# Antibody variants against a PilZ domain-containing protein

The antibody Fv studied here covered a patch of β-strands and adjoining loops on a PilZ domain-containing protein from Nitrospirota. On this surface, aromatic side chains lay among arginines and acidic residues, and both ends of the target chain ran close by.

Target sequence: MIECREHPRIPLELQVFFSTAGHTEIREGTTFDISAGGCAVTSSTPVNPGAGVRLLIRATDLGSPITVHAASVRWARYGEFGVEFLNLTDLDRSRLSRLLHVVAPRSSPRN

Starting VH and VL sequences: VH: QVQLVQSGAEVKKPGASVKVSCKAFGYTFTNSYIHWVRQAPGQGLEWVGWIDAGNGNTNYAQKFQGRVTMTRDTSISTAYMELSRLRSDDTAVYYCAREIKGDLKVDIWGQGTMVTVSS VL: DIQMTQSPSSVSASVGDRVTIACRASESVSFMLNWYQQRPGKAPQLLIYAADNLQSGVPSRFSGSGSGTDFTLTINSLQPEDFATYYCQQTDSAPVTFGGGTKLEIK

Here is the predicted structure of the unmutated complex.
């Protein structure tokens, strides 16, 4: 098993706003999972695999949204798509990490 | 143990309807699509449609549009496929199969339900 | 609709042989291509998903390759339990469609 290269994916529904590269129109979706390296989104807006996107992930419990300045669509179908995050600031990466720790099910050895 | 368990075999006359159930065990049902696929005796696999178990949205193959209805009951983790105005060429084994959203695979299949339509 | 053309429709082979089955899509399905094995009287079983990913519990003698429109299932060192019918399936777009099947028979 080669799972050490992949970030754990947490089932989590968050509002997301996104735009495709070269477009100014903002589209809306909802995540259905999220990790340190990517997320999967439900949206009525079609996107194509390989497309570049920018995402703004709204974490209501953390104040300001998390900005993903660049992401790549890895797969898309049925009104869903998955992205790989390519560009987050260190601040937003830290905020994402804190979000995932707050909302993730507790899975540490018995505490 | 993840599994899908379907309702039993049915014998119907032309013009009747049939409703097949598919109960999910061992995973979060609402995080999946349930596909319905049929196979006539001696023939290949034919997709009927899918239902999003979370929100109830459906997508049907054109051939079945107007005759098929797919539903689910999230309280008992069960999907249903109803096919109306049955005819002899609807005789087939009907399978349900799951796809966990984001896994990109249709990995667990029910045991199949034989539906026989004869006069 | 995306038509899936599977070839050959049947093949005779011996235990130990290497068998290759082809699947062609009428338009690109990217990597959204699955392979199934079906034994008589049984439900299909997933072998390969997303073109080249081996399903858990499937022997490593099975492999998949391809992307876009042309895909291949390969069985290395055929075993007695591999005599079955094989189907490809695209899940890139609805309607989901299957190939016509390839029946693998003992020679």
């Amino acid at each position: 098993m080669i799972e050490c290269r992949e970030h754990p994916r947490i089932p989590l529904e968050l509002q997301v706003f996104f735009s495709t590269a070269g477009h100014t129109e903002i589209r809306e979706g909802t995540t259905f999972d999220i990790s340190a390296g990517g997320c999967a989104v439900t949206s009525s807006t079609p996107v194509n695999p390989g497309a570049g996107v920018r995402l703004l992930i709204r974490a209501t419990d953390l104040g300001s949204p998390i900005t993903v300045h660049a992401a790549s669509v890895r797969w898309a179908r049925y009104g869903e798509f998955g992205v790989e995050f390519l560009n987050l600031t260190d601040l937003d990466r830290s905020r994402l990490s804190r979000l995932l720790h707050v909302v993730a099910p507790r899975s540490s050895p018995r505490n | 143990q993840v599994q899908l368990v379907q309702s039993g075999a049915e014998v119907k006359k032309p013009g009747a309807s049939v409703k097949v159930s598919c109960k999910a065990f061992g995973y979060t049902f609402t995080n999946s699509y349930i596909h319905w696929v049929r196979q006539a005796p001696g023939q290949g696999l034919e997709w009927v449609g899918w239902i999003d178990a979370g929100n109830g949205n459906t997508n049907y193959a054109q051939k079945f549009q107007g005759r098929v209805t797919m539903t689910r009951d999230t309280s008992i983790s069960t999907a249903y496929m109803e096919l109306s105005r049955l005819r002899s060429d609807d005789t087939a084994v009907y399978y349900c199969a799951r796809e966990i959203k984001g896994d990109l695979k249709v990995d667990i299949w029910g045991q199949g339900t034989m539906v026989t339509v004869s006069s | 609709d995306i038509q899936m053309t599977q070839s050959p429709s049947s093949v005779s082979a011996s235990v130990g042989d290497r068998v290759t089955i082809a699947c062609r899509a009428s338009e690109s399905v990217s990597f959204m291509l699955n392979w199934y094995q079906q034994r008589p009287g049984k439900a299909p079983q997933l072998l390969i998903y997303a073109a080249d990913n081996l399903q858990s519990g499937v022997p490593s003698r099975f492999s998949g390759s391809g992307s876009g429109t042309d895909f291949t299932l390969t069985i290395n060192s055929l075993q007695p339990e591999d005599f079955a019918t094989y189907y490809c399936q695209q899940t890139d777009s609805a309607p989901v469609t299957f190939g016509g099947g390839t029946k693998l028979e003992i020679k």

Residues were numbered sequentially along each chain, without an antibody numbering scheme. The target's strands contributed Pro11, Phe32, Trp75, Arg77 and Glu80, among others, while Ile2, Glu3, Arg9 and Tyr78 lay in loops. All structures and effects on binding came from computation, and none was measured. Each trial was compared with the parent sequence, meaning the best design up to that point.

## 1. VL D92Y

VL D92Y, in CDR-L3, was predicted to be strongly deleterious. The aspartate had only grazed target Ala76 and Arg77, and the tyrosine variant could not be placed reliably on the target. With so little contact to lose, the bulk of the ring was a possible cause.

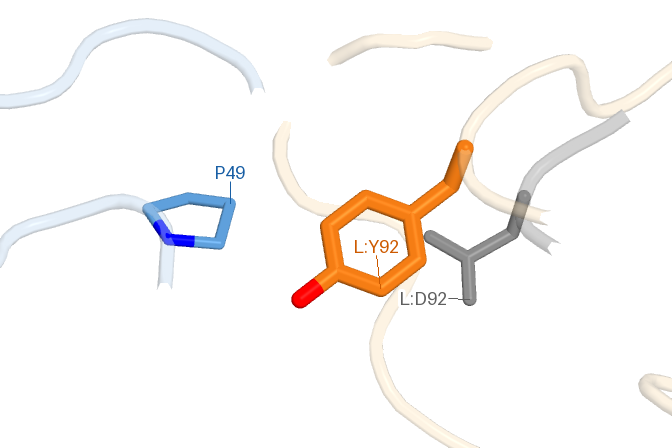
VL D92Y is shown with target Pro49, with the old side chain in gray, the new one in orange and the target in blue. Each close-up shows one of several predicted models, with close polar atoms joined by dashes; the text follows the consensus of the predictions, so the two can differ.

## 2. VL V96L

With VL V96L, also in CDR-L3, predicted affinity fell. The valine had made marginal contact with target Tyr78, and the variant's binding position was uncertain. Leucine is also hydrophobic but longer and differently branched, so shape may have mattered here.

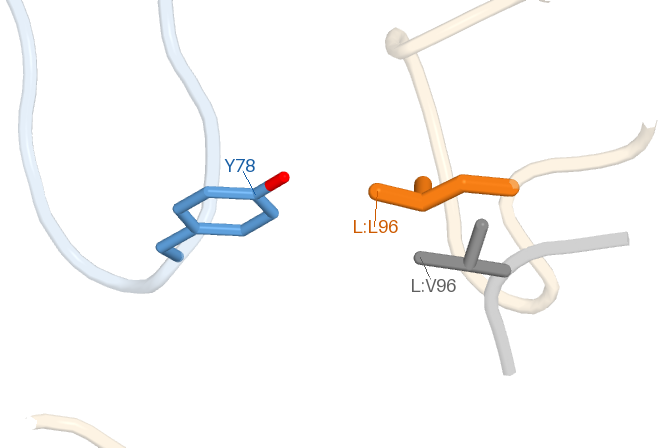
VL V96L is shown with target Tyr78.

## 3. VH D52L

VH D52L, in CDR-H2, improved predicted binding and was carried forward. The aspartate had placed its negative charge near target Glu80, whereas the leucine made no persistent target contact. The benefit therefore probably came from removing repulsion between like charges.

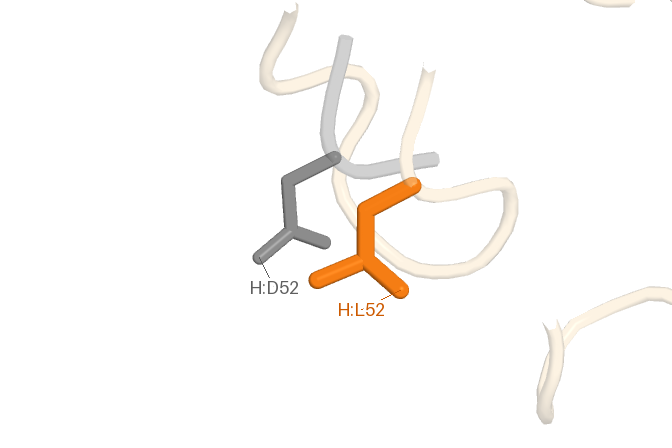
VH D52L is shown with no target residue near enough to be drawn.

## 4. VH Y33K

After VH Y33K, in CDR-H1, computed binding went down sharply. The tyrosine had rested against target Tyr78 and Glu80 and hydrogen-bonded to the latter, and no dependable complex was obtained for the variant. Although lysine could in principle pair with Glu80, its flexible chain apparently could not replace a flat group that supplied both packing and a hydrogen bond.

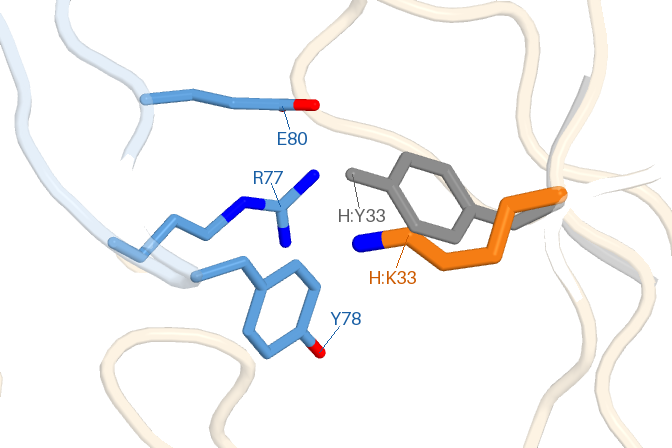
VH Y33K is overlaid on the parent's pose, with target Arg77, Tyr78 and Glu80.

## 5. VH K101R

The CDR-H3 edit VH K101R raised predicted affinity and entered the parent sequence. Like the lysine, the arginine lay against target Phe32, formed a salt bridge with Glu80 and made a backbone hydrogen bond to Arg9. These unchanged contacts did not explain the gain, though a flat guanidinium group may suit a site between an aromatic ring and a carboxylate.

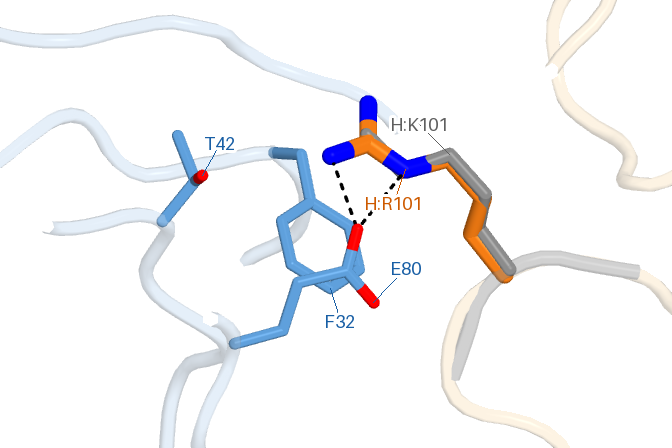
VH K101R is shown with target Phe32, Thr42 and Glu80.

## 6. VH G102Y + VL T91S + VL S93F

VH G102Y + VL T91S + VL S93F greatly reduced predicted binding. In the parent, VH Gly102 had brushed target Arg9, Phe32 and Trp75, VL Thr91 had hydrogen-bonded to target Arg77, and VL Ser93 had lightly touched target Tyr78. The variant had no reliable pose, so crowding by the new rings could not be separated from a disturbed hold on Arg77.

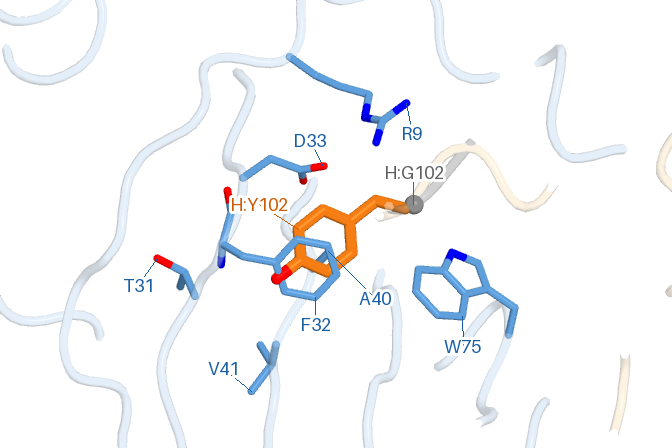
VH G102Y is overlaid on the parent's pose, with target residues including Arg9, Phe32, Asp33 and Trp75.

## 7. VH G102L

VH G102L, in CDR-H3, was expected to hurt binding severely. The glycine's light contacts with target Arg9, Phe32 and Trp75 gave way to a poorly defined complex. This single edit suggested that there was little room for a large side chain, or that the loop needed a backbone shape favored by glycine.

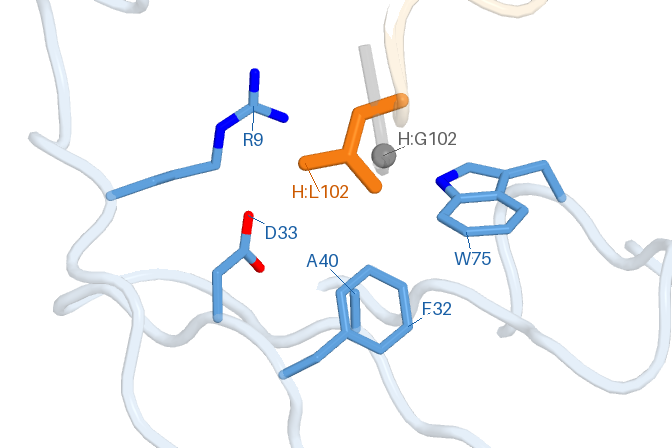
VH G102L is shown with target Arg9, Phe32, Asp33, Ala40 and Trp75.

## 8. VH R101K + VH G102Y + VL N53E

With VH R101K + VH G102Y + VL N53E, predicted affinity fell steeply, and the Fv could not be positioned with confidence. The variant restored the less favorable lysine and again replaced the CDR-H3 glycine with a bulky residue. It also put an acid in CDR-L2, where VL Asn53 had lain against target Glu3. Any of these could have contributed.

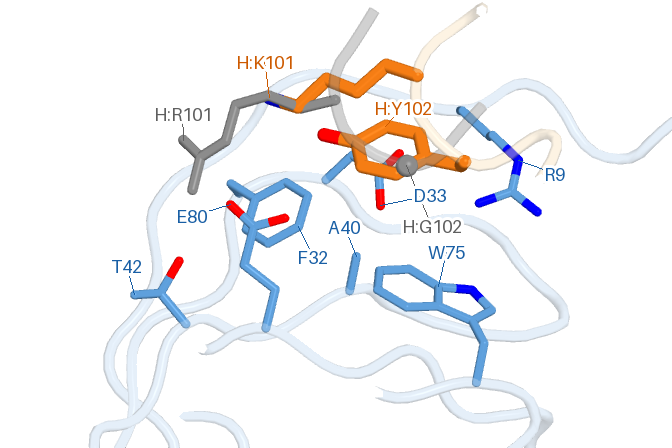
VH R101K + VH G102Y is shown with target residues including Arg9, Phe32, Trp75 and Glu80.

## 9. VH N31R

VH N31R, in CDR-H1, was predicted to be neutral and was not retained. The asparagine had just reached target Pro11, and the longer arginine made fuller contact with it. That extra packing brought no evident advantage.

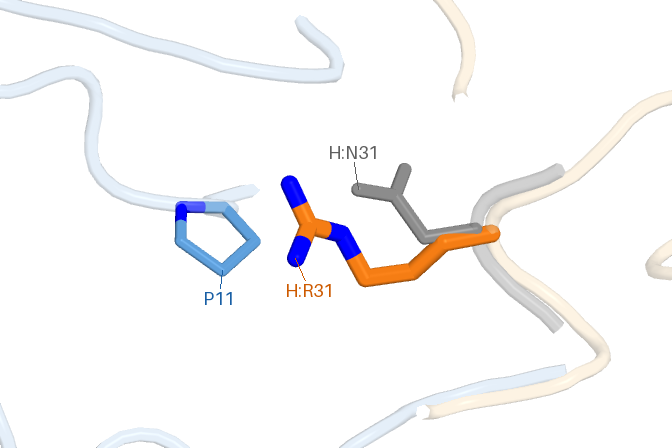
VH N31R is shown with target Pro11.

## 10. VH Y33R + VH W50Y + VL A94I

VH Y33R + VH W50Y + VL A94I left predicted binding essentially unchanged, and the parent sequence was kept. VH Arg33 stayed against target Tyr78 and formed a salt bridge with Glu80, but also approached the positive charge of target Arg77. VH Tyr50 preserved the tryptophan's contact with Tyr78, VL Ile94 met that residue more fully than alanine had, and VL Thr91 gained a backbone hydrogen bond to it. Gains and repulsion may have offset each other.

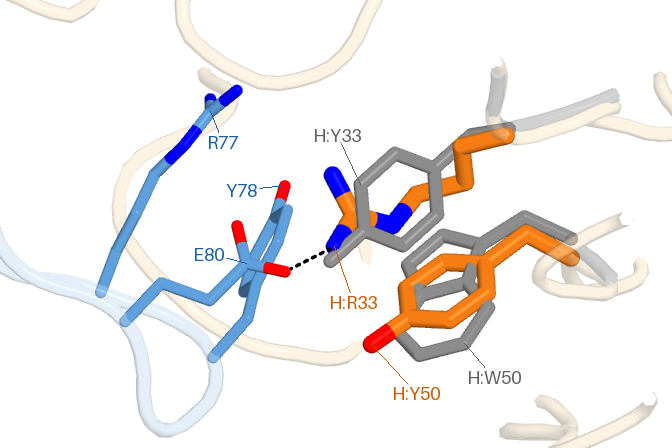
VH Y33R + VH W50Y is shown with target Arg77, Tyr78 and Glu80.

## 11. VH R101F + VL N53L + VL A94E

For VH R101F + VL N53L + VL A94E, computed binding went far down, and no trustworthy pose emerged. Phenylalanine could not reproduce the salt bridge from VH Arg101 to target Glu80, a plausible cost. That effect was not isolated, however, from replacing VL Asn53 beside target Glu3 or adding a charge near target Tyr78.

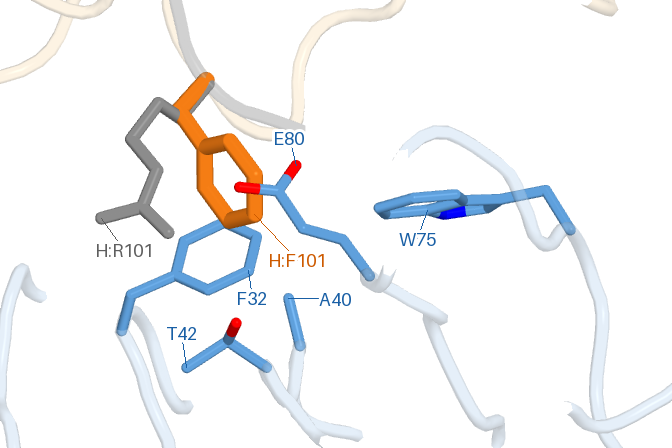
VH R101F is overlaid on the parent's pose, with target residues including Phe32, Trp75 and Glu80.

## 12. VH R101Y + VH G102R + VL N53F

VH R101Y + VH G102R + VL N53F was predicted to be highly deleterious. The edits removed the positive charge paired with target Glu80, introduced a large cation near target Arg9 and placed a hydrophobic ring at the position beside target Glu3. The modelled complex was too uncertain to show which mattered most.

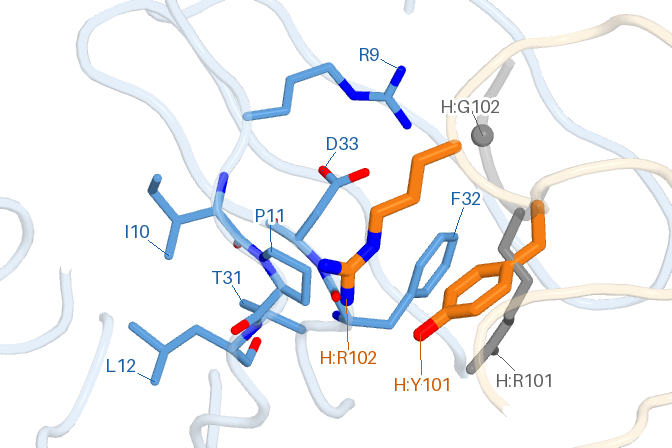
VH R101Y + VH G102R is overlaid on the parent's pose, with target residues including Arg9, Pro11, Phe32 and Asp33.

## 13. VH N31R + VL M32L + VL D92T

With VH N31R + VL M32L + VL D92T, predicted affinity rose, and the variant became the parent sequence. VH Arg31 again settled against target Pro11. In CDR-L1, VL Leu32 gave up the methionine's packing against target Trp75 and only skimmed Arg77. VL Thr92 lightly touched target Ala76 as well as Arg77, which the aspartate had also grazed. Because VH N31R alone had been neutral, the gain probably involved the VL edits or the combination, but the contacts offered no clear explanation.

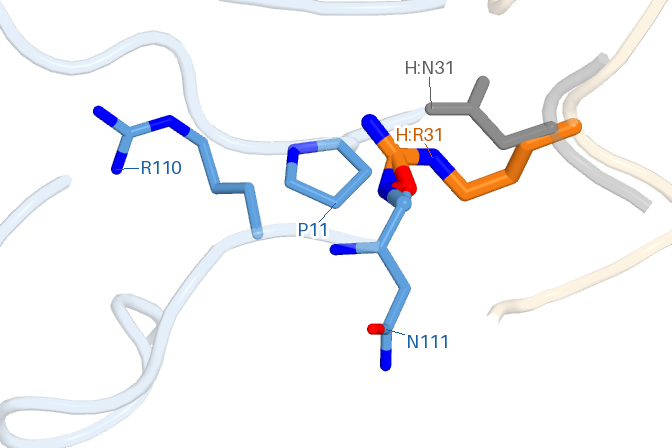
VH N31R is shown with target Pro11, Arg110 and Asn111.

## 14. VH Y33E

VH Y33E reduced predicted binding by a wide margin. The tyrosine's packing against target Tyr78 and Glu80 was lost, and its hydrogen bond to Glu80 gave way to a close approach of negative charges. New hydrogen bonds from VH Arg101 to target Thr42 and from VL Thr91 to target Tyr78 apparently could not compensate.

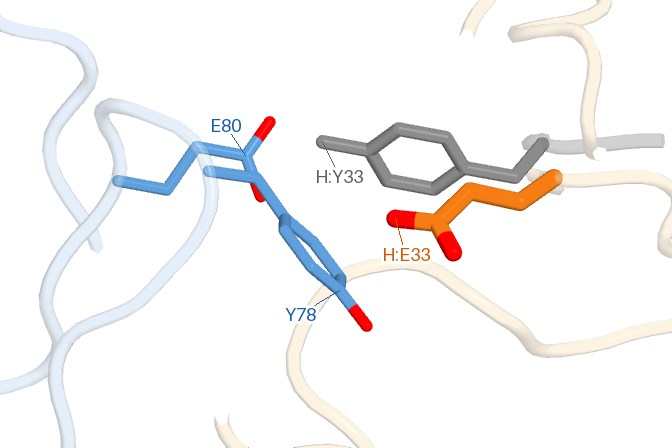
VH Y33E is shown with target Tyr78 and Glu80.

## 15. VL N53K

After VL N53K, computed binding stayed about the same, and the edit was not carried forward. In this parent the asparagine made only slight contact with target Glu3. The lysine, despite its complementary charge, formed no lasting contact, suggesting that the position was peripheral.

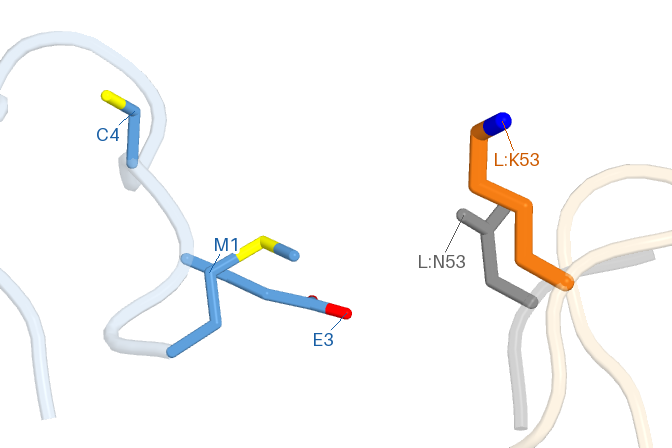
VL N53K is shown with target Met1, Glu3 and Cys4.

## 16. VH R31H + VH R101V + VH G102Y

VH R31H + VH R101V + VH G102Y was expected to hurt binding greatly and yielded no reliable complex. In the parent, VH Arg31 had lain against target Pro11, VH Arg101 had engaged target Phe32 and Glu80, and VH Gly102 had made a backbone hydrogen bond to target Arg9. The loss was consistent with the earlier sensitivity of CDR-H3 but could not be assigned to one edit.

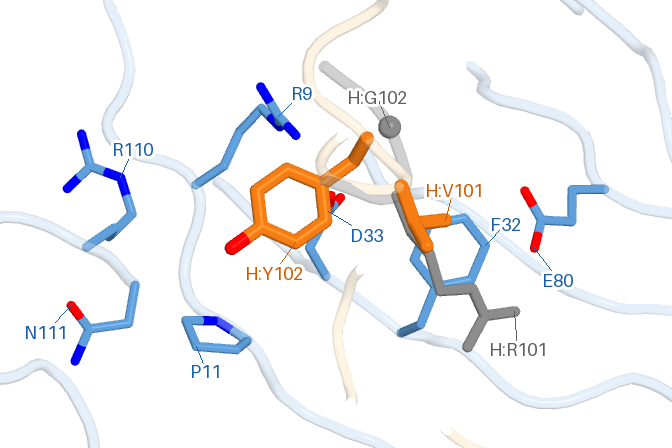
VH R101V + VH G102Y is overlaid on the parent's pose, with target residues including Arg9, Phe32 and Glu80.

## 17. VH Y27R + VL F31K + VL Y49L

With VH Y27R + VL F31K + VL Y49L, predicted affinity fell. Where VH Tyr27 had only brushed target Asn111, the arginine formed a hydrogen bond with it, backbone to backbone, and rested against target Pro109. VH Trp50, Arg101 and Leu104 also gained contacts. However, the packing of VL Phe31 against target Ile2 and of framework VL Tyr49 against target Glu3 disappeared, which may have outweighed those additions.

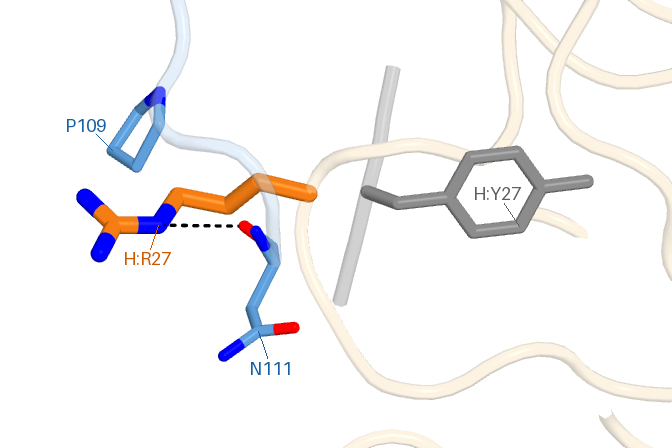
VH Y27R is shown with target Pro109 and Asn111.

## 18. VH L104V + VL Y49Q + VL S93N

VH L104V + VL Y49Q + VL S93N sent computed binding sharply down. The shorter VH Val104 still met target Trp75 but no longer reached Ile2. VL Gln49 lost the contact with target Glu3, VL Asn93 lost a faint one with target Tyr78, and the unedited VL Thr91 lost a hydrogen bond to target Arg77. Together these losses seemed to exceed the value of new contacts made by VH Trp50, VH Arg101 and VL Leu32.

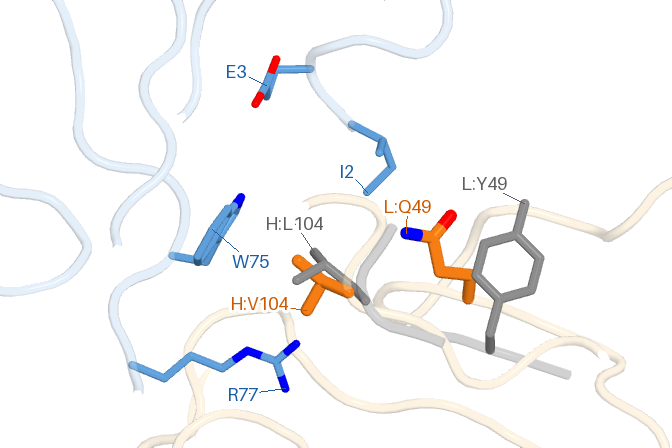
VH L104V + VL Y49Q is shown with target Ile2, Glu3, Trp75 and Arg77.

## Best design and target preferences

The highest-ranked design was that of trial 13, which carried VH N31R + VH D52L + VH K101R + VL M32L + VL D92T. Its predicted binding was greatly improved over the start, and its interface was modelled with confidence.

Final VH and VL sequences: VH: QVQLVQSGAEVKKPGASVKVSCKAFGYTFTRSYIHWVRQAPGQGLEWVGWILAGNGNTNYAQKFQGRVTMTRDTSISTAYMELSRLRSDDTAVYYCAREIRGDLKVDIWGQGTMVTVSS VL: DIQMTQSPSSVSASVGDRVTIACRASESVSFLLNWYQQRPGKAPQLLIYAADNLQSGVPSRFSGSGSGTDFTLTINSLQPEDFATYYCQQTTSAPVTFGGGTKLEIK

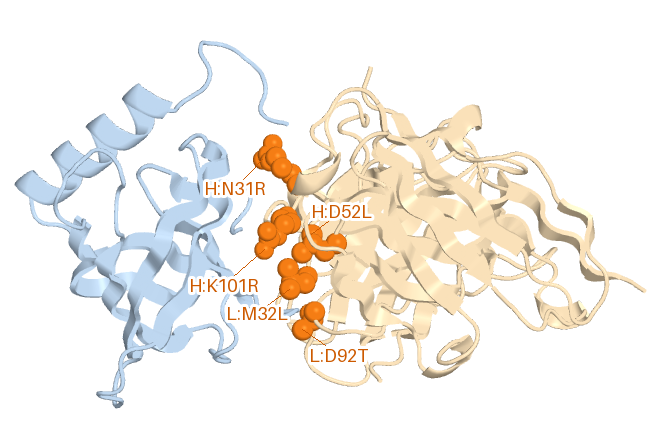
The final complex is shown with the target in pale blue, the binder in pale orange and the side chains that differ from the start as orange spheres.

The predictions favored a binder that complemented target Glu80 while packing against the aromatic residues nearby. At VH 101, arginine was preferred to lysine for engaging target Phe32 and Glu80. VH 33 suited a flat hydrogen-bond donor able to lie against target Tyr78: tyrosine served, and arginine was tolerated alongside other edits. An aromatic ring at VH 50 added to that packing, and uncharged leucine was preferred to aspartate at VH 52.

In the final model, target Arg77 was held by a salt bridge from VH Glu99 and hydrogen bonds from VL Thr91. Target Arg9 was held by a salt bridge from VH Asp103 and a backbone hydrogen bond with VH Gly102. Neither acidic VH residue was varied. VH Leu104, VL Phe31 and VL Tyr49 together covered target Ile2, Glu3 and Trp75, and the predictions favored keeping these large hydrophobic or aromatic side chains, although that evidence came from combined edits.

The predictions argued against acids beside target Glu80, lysine at VH 33, bulky replacements for VH Gly102, tyrosine at VL 92 and leucine at VL 96. Overall, they favored preserving the close fit and charge pairing of the central contacts over adding positive charge at the rim.